# Minibinder variants against a Micromonospora anti-sigma factor antagonist

The target was an anti-sigma factor antagonist from Micromonospora.

Target sequence: MSIGPFTVAEGRGRLVVTGEIDIATSGELASVLADLLDGAPPAALELDFGGVRFLDSSGILVLLRAQGRAADRGCRLTVADVQPTVRRVLEITGVLELLGLGTSAEAADDAPPIR

Starting binder sequence: SSIYAGLTESERRIVLIGELFHRYLRALEGQDEGFREYFDEAEEVIKKGYLTPEIEEILKKIREFLNQ

Predicted structure:
Amino acid sequence: MSIGPFTVAEGRGRLVVTGEIDIATSGELASVLADLLDGAPPAALELDFGGVRFLDSSGILVLLRAQGRAADRGCRLTVADVQPTVRRVLEITGVLELLGLGTSAEAADDAPPIR
Amino acid sequence: SSIYAGLTESERRIVLIGELFHRYLRALEGQDEGFREYFDEAEEVIKKGYLTPEIEEILKKIREFLNQ
């Protein structure tokens, strides 16, 4: 598992996570998130999960607790680019609903209804 | 006490649902012996809390799989 880079622009943080989040690796992720959230967190923190191939229950707990910490600190924590299997486990557990997807604007390929 | 001793009941249920999902995927591939015994215990714990449509659907699919 690889964590980083971390970037901040205009009060928005982005952290890239790559690999498998399991009992062997989830502690490192928890430590990084705690440091970010206990310090001076950005107003929004996006976790780029595009490279996350696996997420077990230890990782789910890390994300759930990070969400609680972020909320306590006024930081909006989101997850982006989630792979299908990881997305499904986050959906079934209800964690995706708590986190939400990233703040990217949707493409404008759907025209609004004519009024 | 263990690190898991600090989990709330809600956190334990969420963790269990995640474990159940991953074990079910392995069982579908024929790679998880003892899955039936595991599911029988896990289902009882999960059903003690609120059942979303998503949870109800996965529990139903697993039971159908086991009844083949």
């Amino acid at each position: 598992m690889s964590i980083g880079p971390f970037t901040v622009a205009e009060g928005r943080g982005r952290l890239v996570v790559t690999g498998e989040i399991d009992i062997a690796t989830s502690g490192e992720l928890a430590s990084v998130l705690a440091d970010l959230l206990d310090g001076a967190p950005p107003a929004a923190l996006e976790l780029d999960f595009g490279g996350v191939r696996f997420l077990d229950s230890s990782g789910i707990l890390v994300l759930l607790r990070a969400q609680g910490r972020a909320a306590d600190r006024g930081c909006r924590l989101t997850v982006a680019d989630v792979q299908p299997t990881v997305r499904r486990v986050l959906e079934i557990t209800g964690v995706l609903e708590l986190l939400g997807l990233g703040t990217s604007a949707e493409a404008a390929d759907d025209a609004p209804p004519i009024r | 006490s263990s690190i898991y001793a600090g989990l709330t009941e809600s956190e334990r249920r969420i963790v269990l649902i995640g474990e159940l999902f991953h074990r079910y995927l392995r069982a579908l591939e024929g790679q998880d012996e003892g899955f039936r015994e595991y599911f029988d215990e896990a289902e009882e714990v999960i059903k003690k809390g609120y059942l979303t449509p998503e949870i109800e659907e996965i529990l139903k699919k697993i039971r159908e799989f086991l009844n083949q």

All structures and outcomes described here were predicted by a model, and none was measured in an experiment.

## 1. E to N at position 19

The change from E to N at position 19, in the binder's first helix, scored below the starting sequence. E19 had rested against target S57 and made a backbone hydrogen bond to it. With the shorter, neutral asparagine, the binder could not be placed reliably, so the structural cause stayed uncertain.

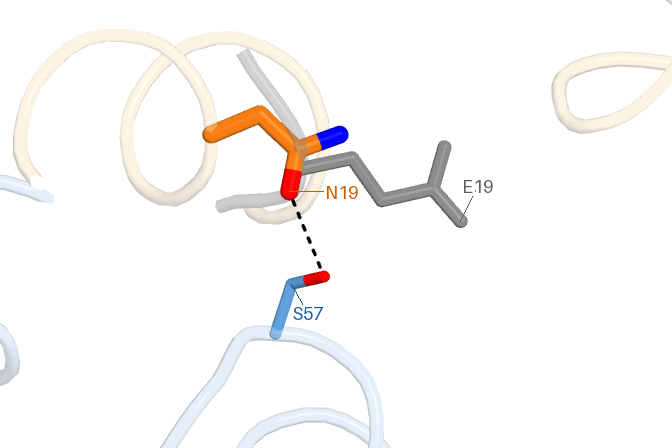
E to N at position 19 beside target S57, with the old side chain in gray, the new one in orange and the target's residues in blue. The close-ups each come from a single predicted structure, whose polar contacts are dashed; the discussion ignores those that don't recur across predictions.

## 2. E to Q at position 11

Changing E to Q at position 11 put the mutant below the parent sequence. In the first helix, E11 had lain against target L61 and formed a salt bridge with target R65. Glutamine has a similar size but no charge, so losing that pairing was a plausible cause, although no dependable complex was predicted.

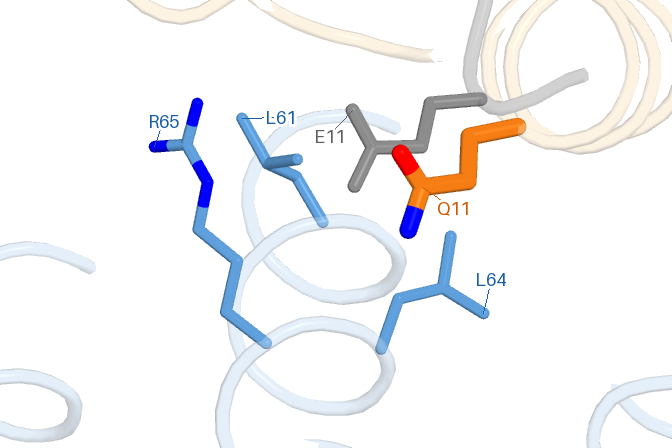
E to Q at position 11, with target L61, L64 and R65.

## 3. H to D at position 22

The mutant with H to D at position 22 scored below the parent sequence. This first-helix histidine had touched target F54 and V89 and hydrogen-bonded to the backbone of target L55. The mutant's placement was uncertain, but a short, negative side chain probably made a poor partner for these nonpolar residues.

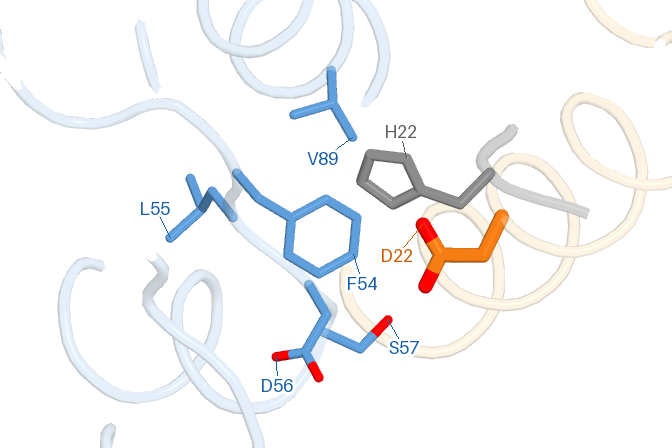
H to D at position 22, overlaid on the parent's pose, with target F54, L55, D56, S57 and V89.

## 4. L to G at position 7 and I to M at position 14

Together, L to G at position 7 and I to M at position 14 scored below the parent sequence. Binder L7, in a loop, had covered target L61, while I14 in the first helix had met target T93. No clear binding arrangement emerged for the mutant. Either removing the leucine side chain or introducing flexible methionine could have loosened the packing.

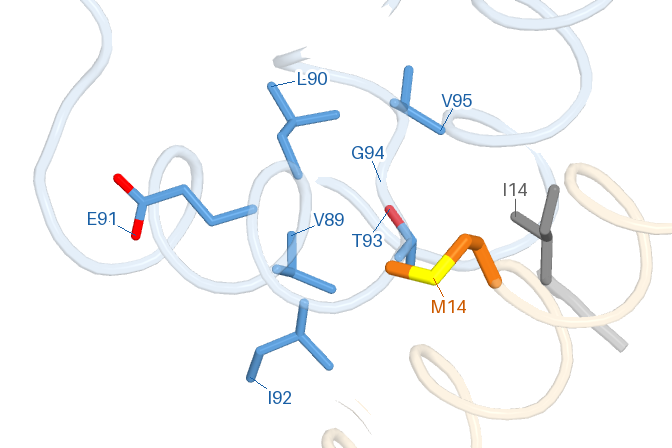
I to M at position 14, overlaid on the parent's pose, with target residues V89 through V95.

## 5. A to E at position 5

With A to E at position 5, the binder scored below the parent sequence. A5 sat in a loop and had no lasting contact with the target, and the mutant could not be positioned with confidence. The contacts did not explain this result.

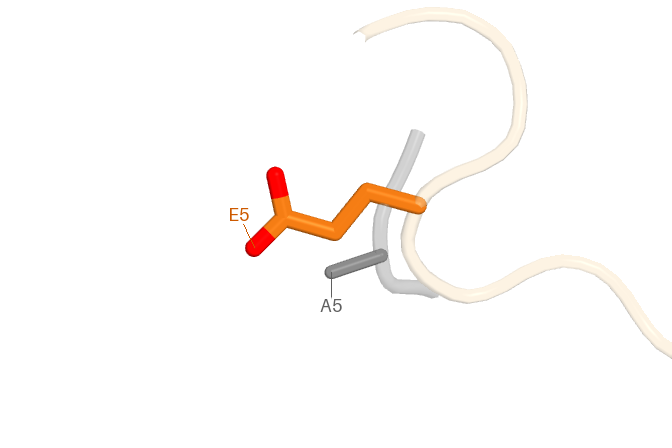
A to E at position 5, with no target residue near enough to draw.

## 6. G to A at position 18 and E to N at position 19

The pair G to A at position 18 and E to N at position 19 scored above the parent sequence, and both first-helix changes were carried forward. G18 had only grazed target S57, I60, V89 and T93, whereas A18 settled against S57. Binder N19 hydrogen-bonded to the same serine, replacing the glutamate's packing and backbone hydrogen bond.

This sequence differed from mutant 1 only by A18, so alanine made the difference when N19 was present. Its methyl group may have filled a small gap, and alanine also favors a helix more than glycine does.

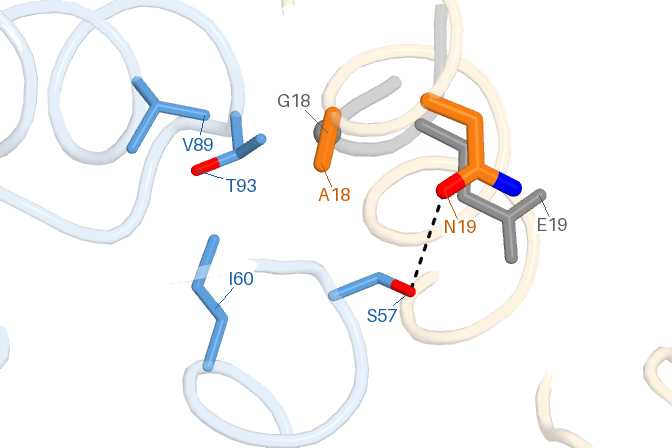
G to A at position 18 and E to N at position 19, with target S57, I60, V89 and T93.

## 7. A to L at position 18

Going from A to L at position 18 dropped the score below that of the parent sequence. Leucine reached beyond target S57 to D56, I60, V89 and T93, and binder I3 and Y4 picked up contacts. However, binder R13 lost its hydrogen bond to the target T93 backbone, and binder I14 left target I60 and V95. The larger side chain seemed to crowd a site that alanine fitted.

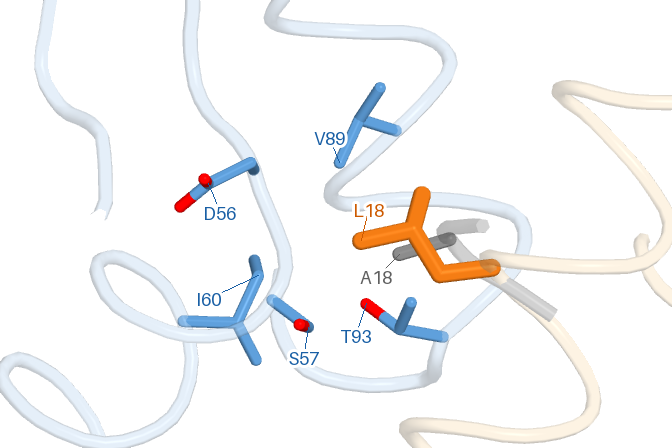
A to L at position 18, with target D56, S57, I60, V89 and T93.

## 8. I to V at position 55

The mutant carrying I to V at position 55, in the third helix, scored above the parent sequence and took its place. Both side chains only brushed target I92, so the differences lay nearby. Binder E54 came against I92 as binder I58 withdrew from it, and binder E57 formed a salt bridge with target R88. The smaller valine may have let this helix settle differently.

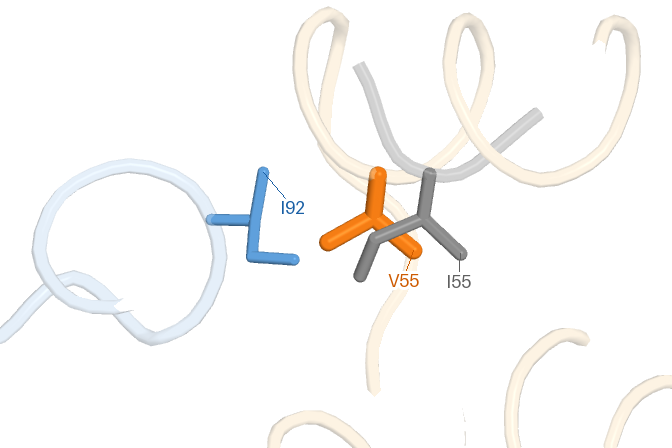
I to V at position 55, with target I92.

## 9. E to F at position 11 and Y to I at position 50

Combining E to F at position 11 with Y to I at position 50 gave a score below the parent sequence. Binder F11 lay against target L61 and L64 but could not keep the salt bridge to target R65. In a binder loop, I50 lost the tyrosine's hydrogen bond to the target T93 backbone. Either polar loss might have outweighed the added packing, which included binder I58 returning to target I92.

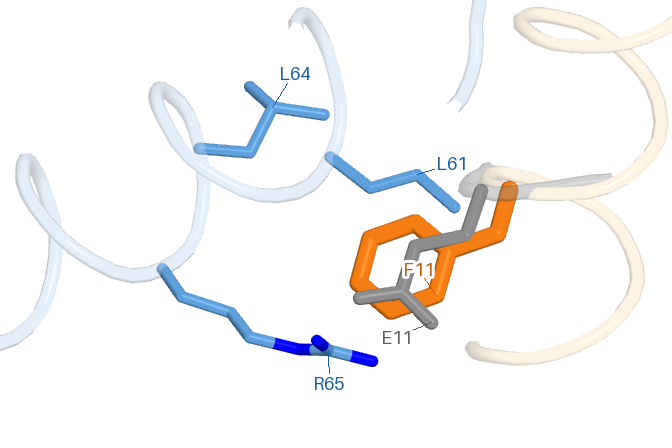
E to F at position 11, with target L61, L64 and R65.

## 10. H to Q at position 22

H to Q at position 22 scored below the parent sequence. Glutamine preserved the hydrogen bond to the target L55 backbone and the contact with target F54, but traded target V89 for D56. The bridge from binder E57 to target R88 also disappeared. Together with mutant 3, this suggested that the histidine ring offered a fit that hydrogen bonding alone could not replace.

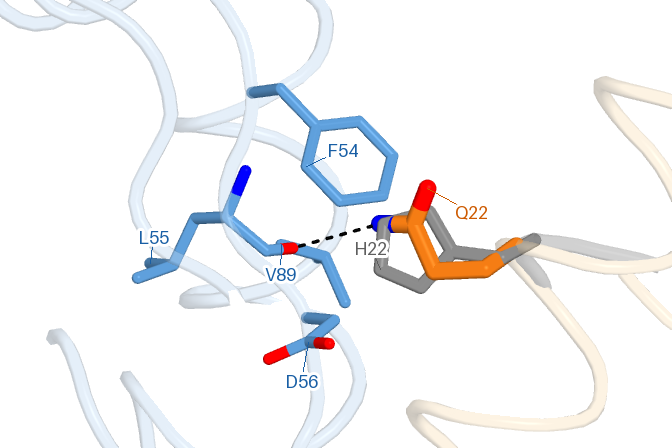
H to Q at position 22, with target F54, L55, D56 and V89.

## 11. I to Y at position 14 and F to M at position 21

The first-helix changes I to Y at position 14 and F to M at position 21 left the mutant far below the parent sequence. Y14 kept target T93 and V95 and reached L64 and G94, but gave up I60. M21 retained only target I92, where the phenylalanine had also covered R88 and V89.

Binder H22 lost its contacts with target L55 and V89, and binder V15 left target S57. New packing by binder A18 and I58 apparently did not compensate. The fit seemed disturbed along much of the helix, although neither change could be blamed individually.

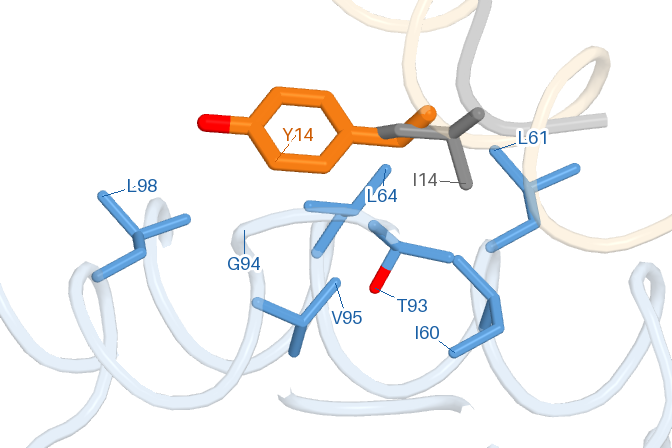
I to Y at position 14, with target residues including I60, L64, T93, G94 and V95.

## 12. E to Q at position 54

After the change from E to Q at position 54, the binder scored about level with the parent sequence, which was retained. E54, in the third helix, had leaned on target I92, while Q54 only skimmed target R88, E91 and I92. Neither the charge nor that packing appeared to matter much.

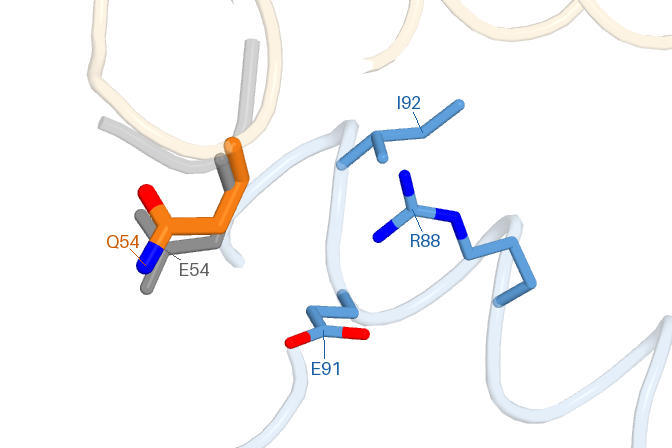
E to Q at position 54, with target R88, E91 and I92.

## 13. I to N at position 58

I to N at position 58, in the third helix, scored far below the parent sequence. Asparagine contacted target I92, where isoleucine had only lightly touched target R88, but the binder shifted on the target. Binder E54 left I92 and binder E57 lost its bridge to R88, although binder Y4 gained a hydrogen bond to target S57. A nonpolar residue here probably helped keep the helix seated.

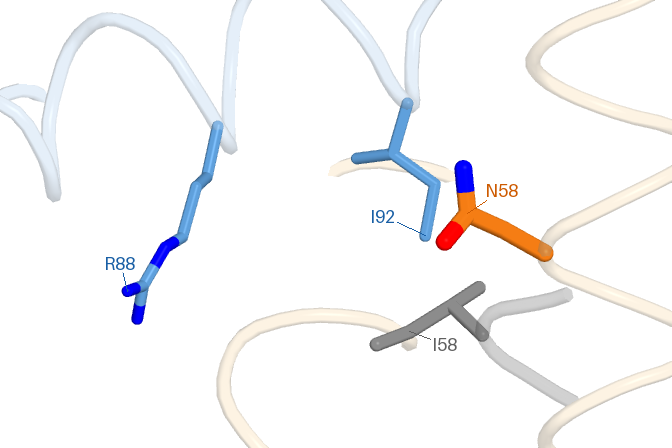
I to N at position 58, with target R88 and I92.

## 14. K to E at position 61

Changing K to E at position 61 lifted the score above that of the parent sequence, and the change was kept. The third-helix lysine had made no persistent target contact, whereas glutamate formed a salt bridge with target R88, taking over from binder E57. Reversing the charge may also have relieved repulsion near that arginine. Elsewhere, binder I3 gained packing against target S58 and L61 and a backbone hydrogen bond to target R65.

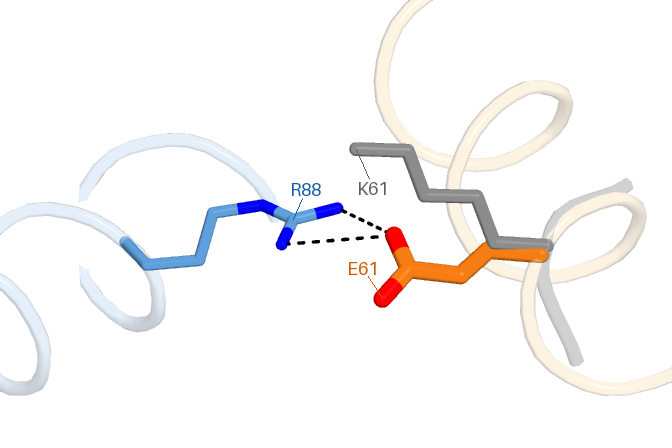
K to E at position 61, with target R88.

## 15. I to L at position 58

The mutant with I to L at position 58 roughly matched the parent sequence and was not carried forward. In this parent, I58 rested on target I92, while leucine made only glancing contact with target R88 and I92. Set beside the asparagine result, this suggested that nonpolar character mattered more than exact shape or direct contact.

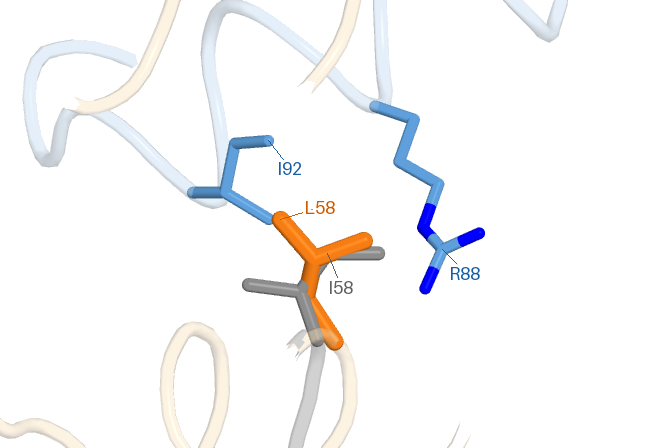
I to L at position 58, with target R88 and I92.

## 16. F to Y at position 21

F to Y at position 21 scored about the same as the parent sequence, so phenylalanine stayed. Tyrosine still covered target R88, V89 and I92, though no longer T85. The aromatic ring appeared to supply the useful packing, with no evident benefit from the hydroxyl group.

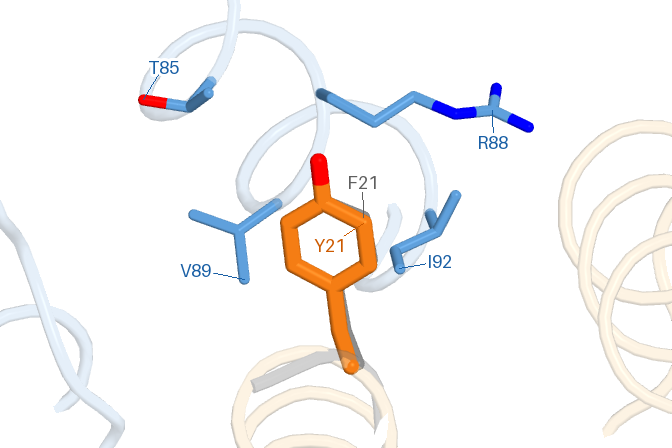
F to Y at position 21, with target T85, R88, V89 and I92.

## 17. I to F at position 3

With I to F at position 3, in the binder's opening loop, the mutant fell below the parent sequence. I3 had fitted against target S58, L61 and V62 and made a backbone hydrogen bond to target R65. Phenylalanine kept only L61, which suggested that its broad ring suited this surface less well than a branched aliphatic side chain.

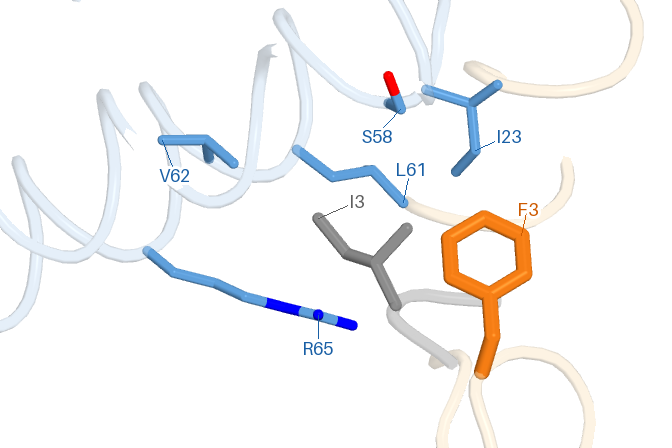
I to F at position 3, with target I23, S58, L61, V62 and R65.

## The best design and what the predictions favored

Mutant 14 was the best overall and scored far above the starting sequence, with a confidently predicted interface. It carried G to A at position 18, E to N at position 19, I to V at position 55 and K to E at position 61.

Final binder sequence: SSIYAGLTESERRIVLIANLFHRYLRALEGQDEGFREYFDEAEEVIKKGYLTPEVEEILKEIREFLNQ

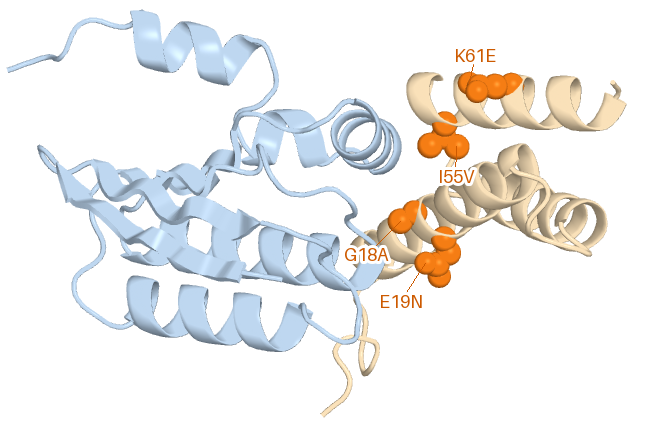
The final complex, with the target in pale blue, the binder in pale orange and side chains that differ from the start as orange spheres.

The predictions favored a first helix that laid nonpolar side chains along the target. Binder I14, V15 and I17 together covered target I60, L61, I92 and T93, and an aromatic ring at position 21, either F or Y, lay over target R88, V89 and I92. Facing target S57, small A18 paired with N19 did best. In the opening loop, binder I3 and Y4 extended the interface around target S58 and L61.

Around this core, the predictions favored specific polar partners: binder E11 for target R65, binder E61 for target R88, and binder H22 for the target L55 backbone. The third helix did best with V55 and a nonpolar I or L at position 58, while position 54 accepted E or Q.

The predictions argued against removing the charge at position 11, replacing H22 with D or Q, placing E at position 5, pairing N19 with G18, or adding bulk at positions 3 and 18. The changes most to avoid were polar asparagine at position 58 and the combination of Y14 with M21.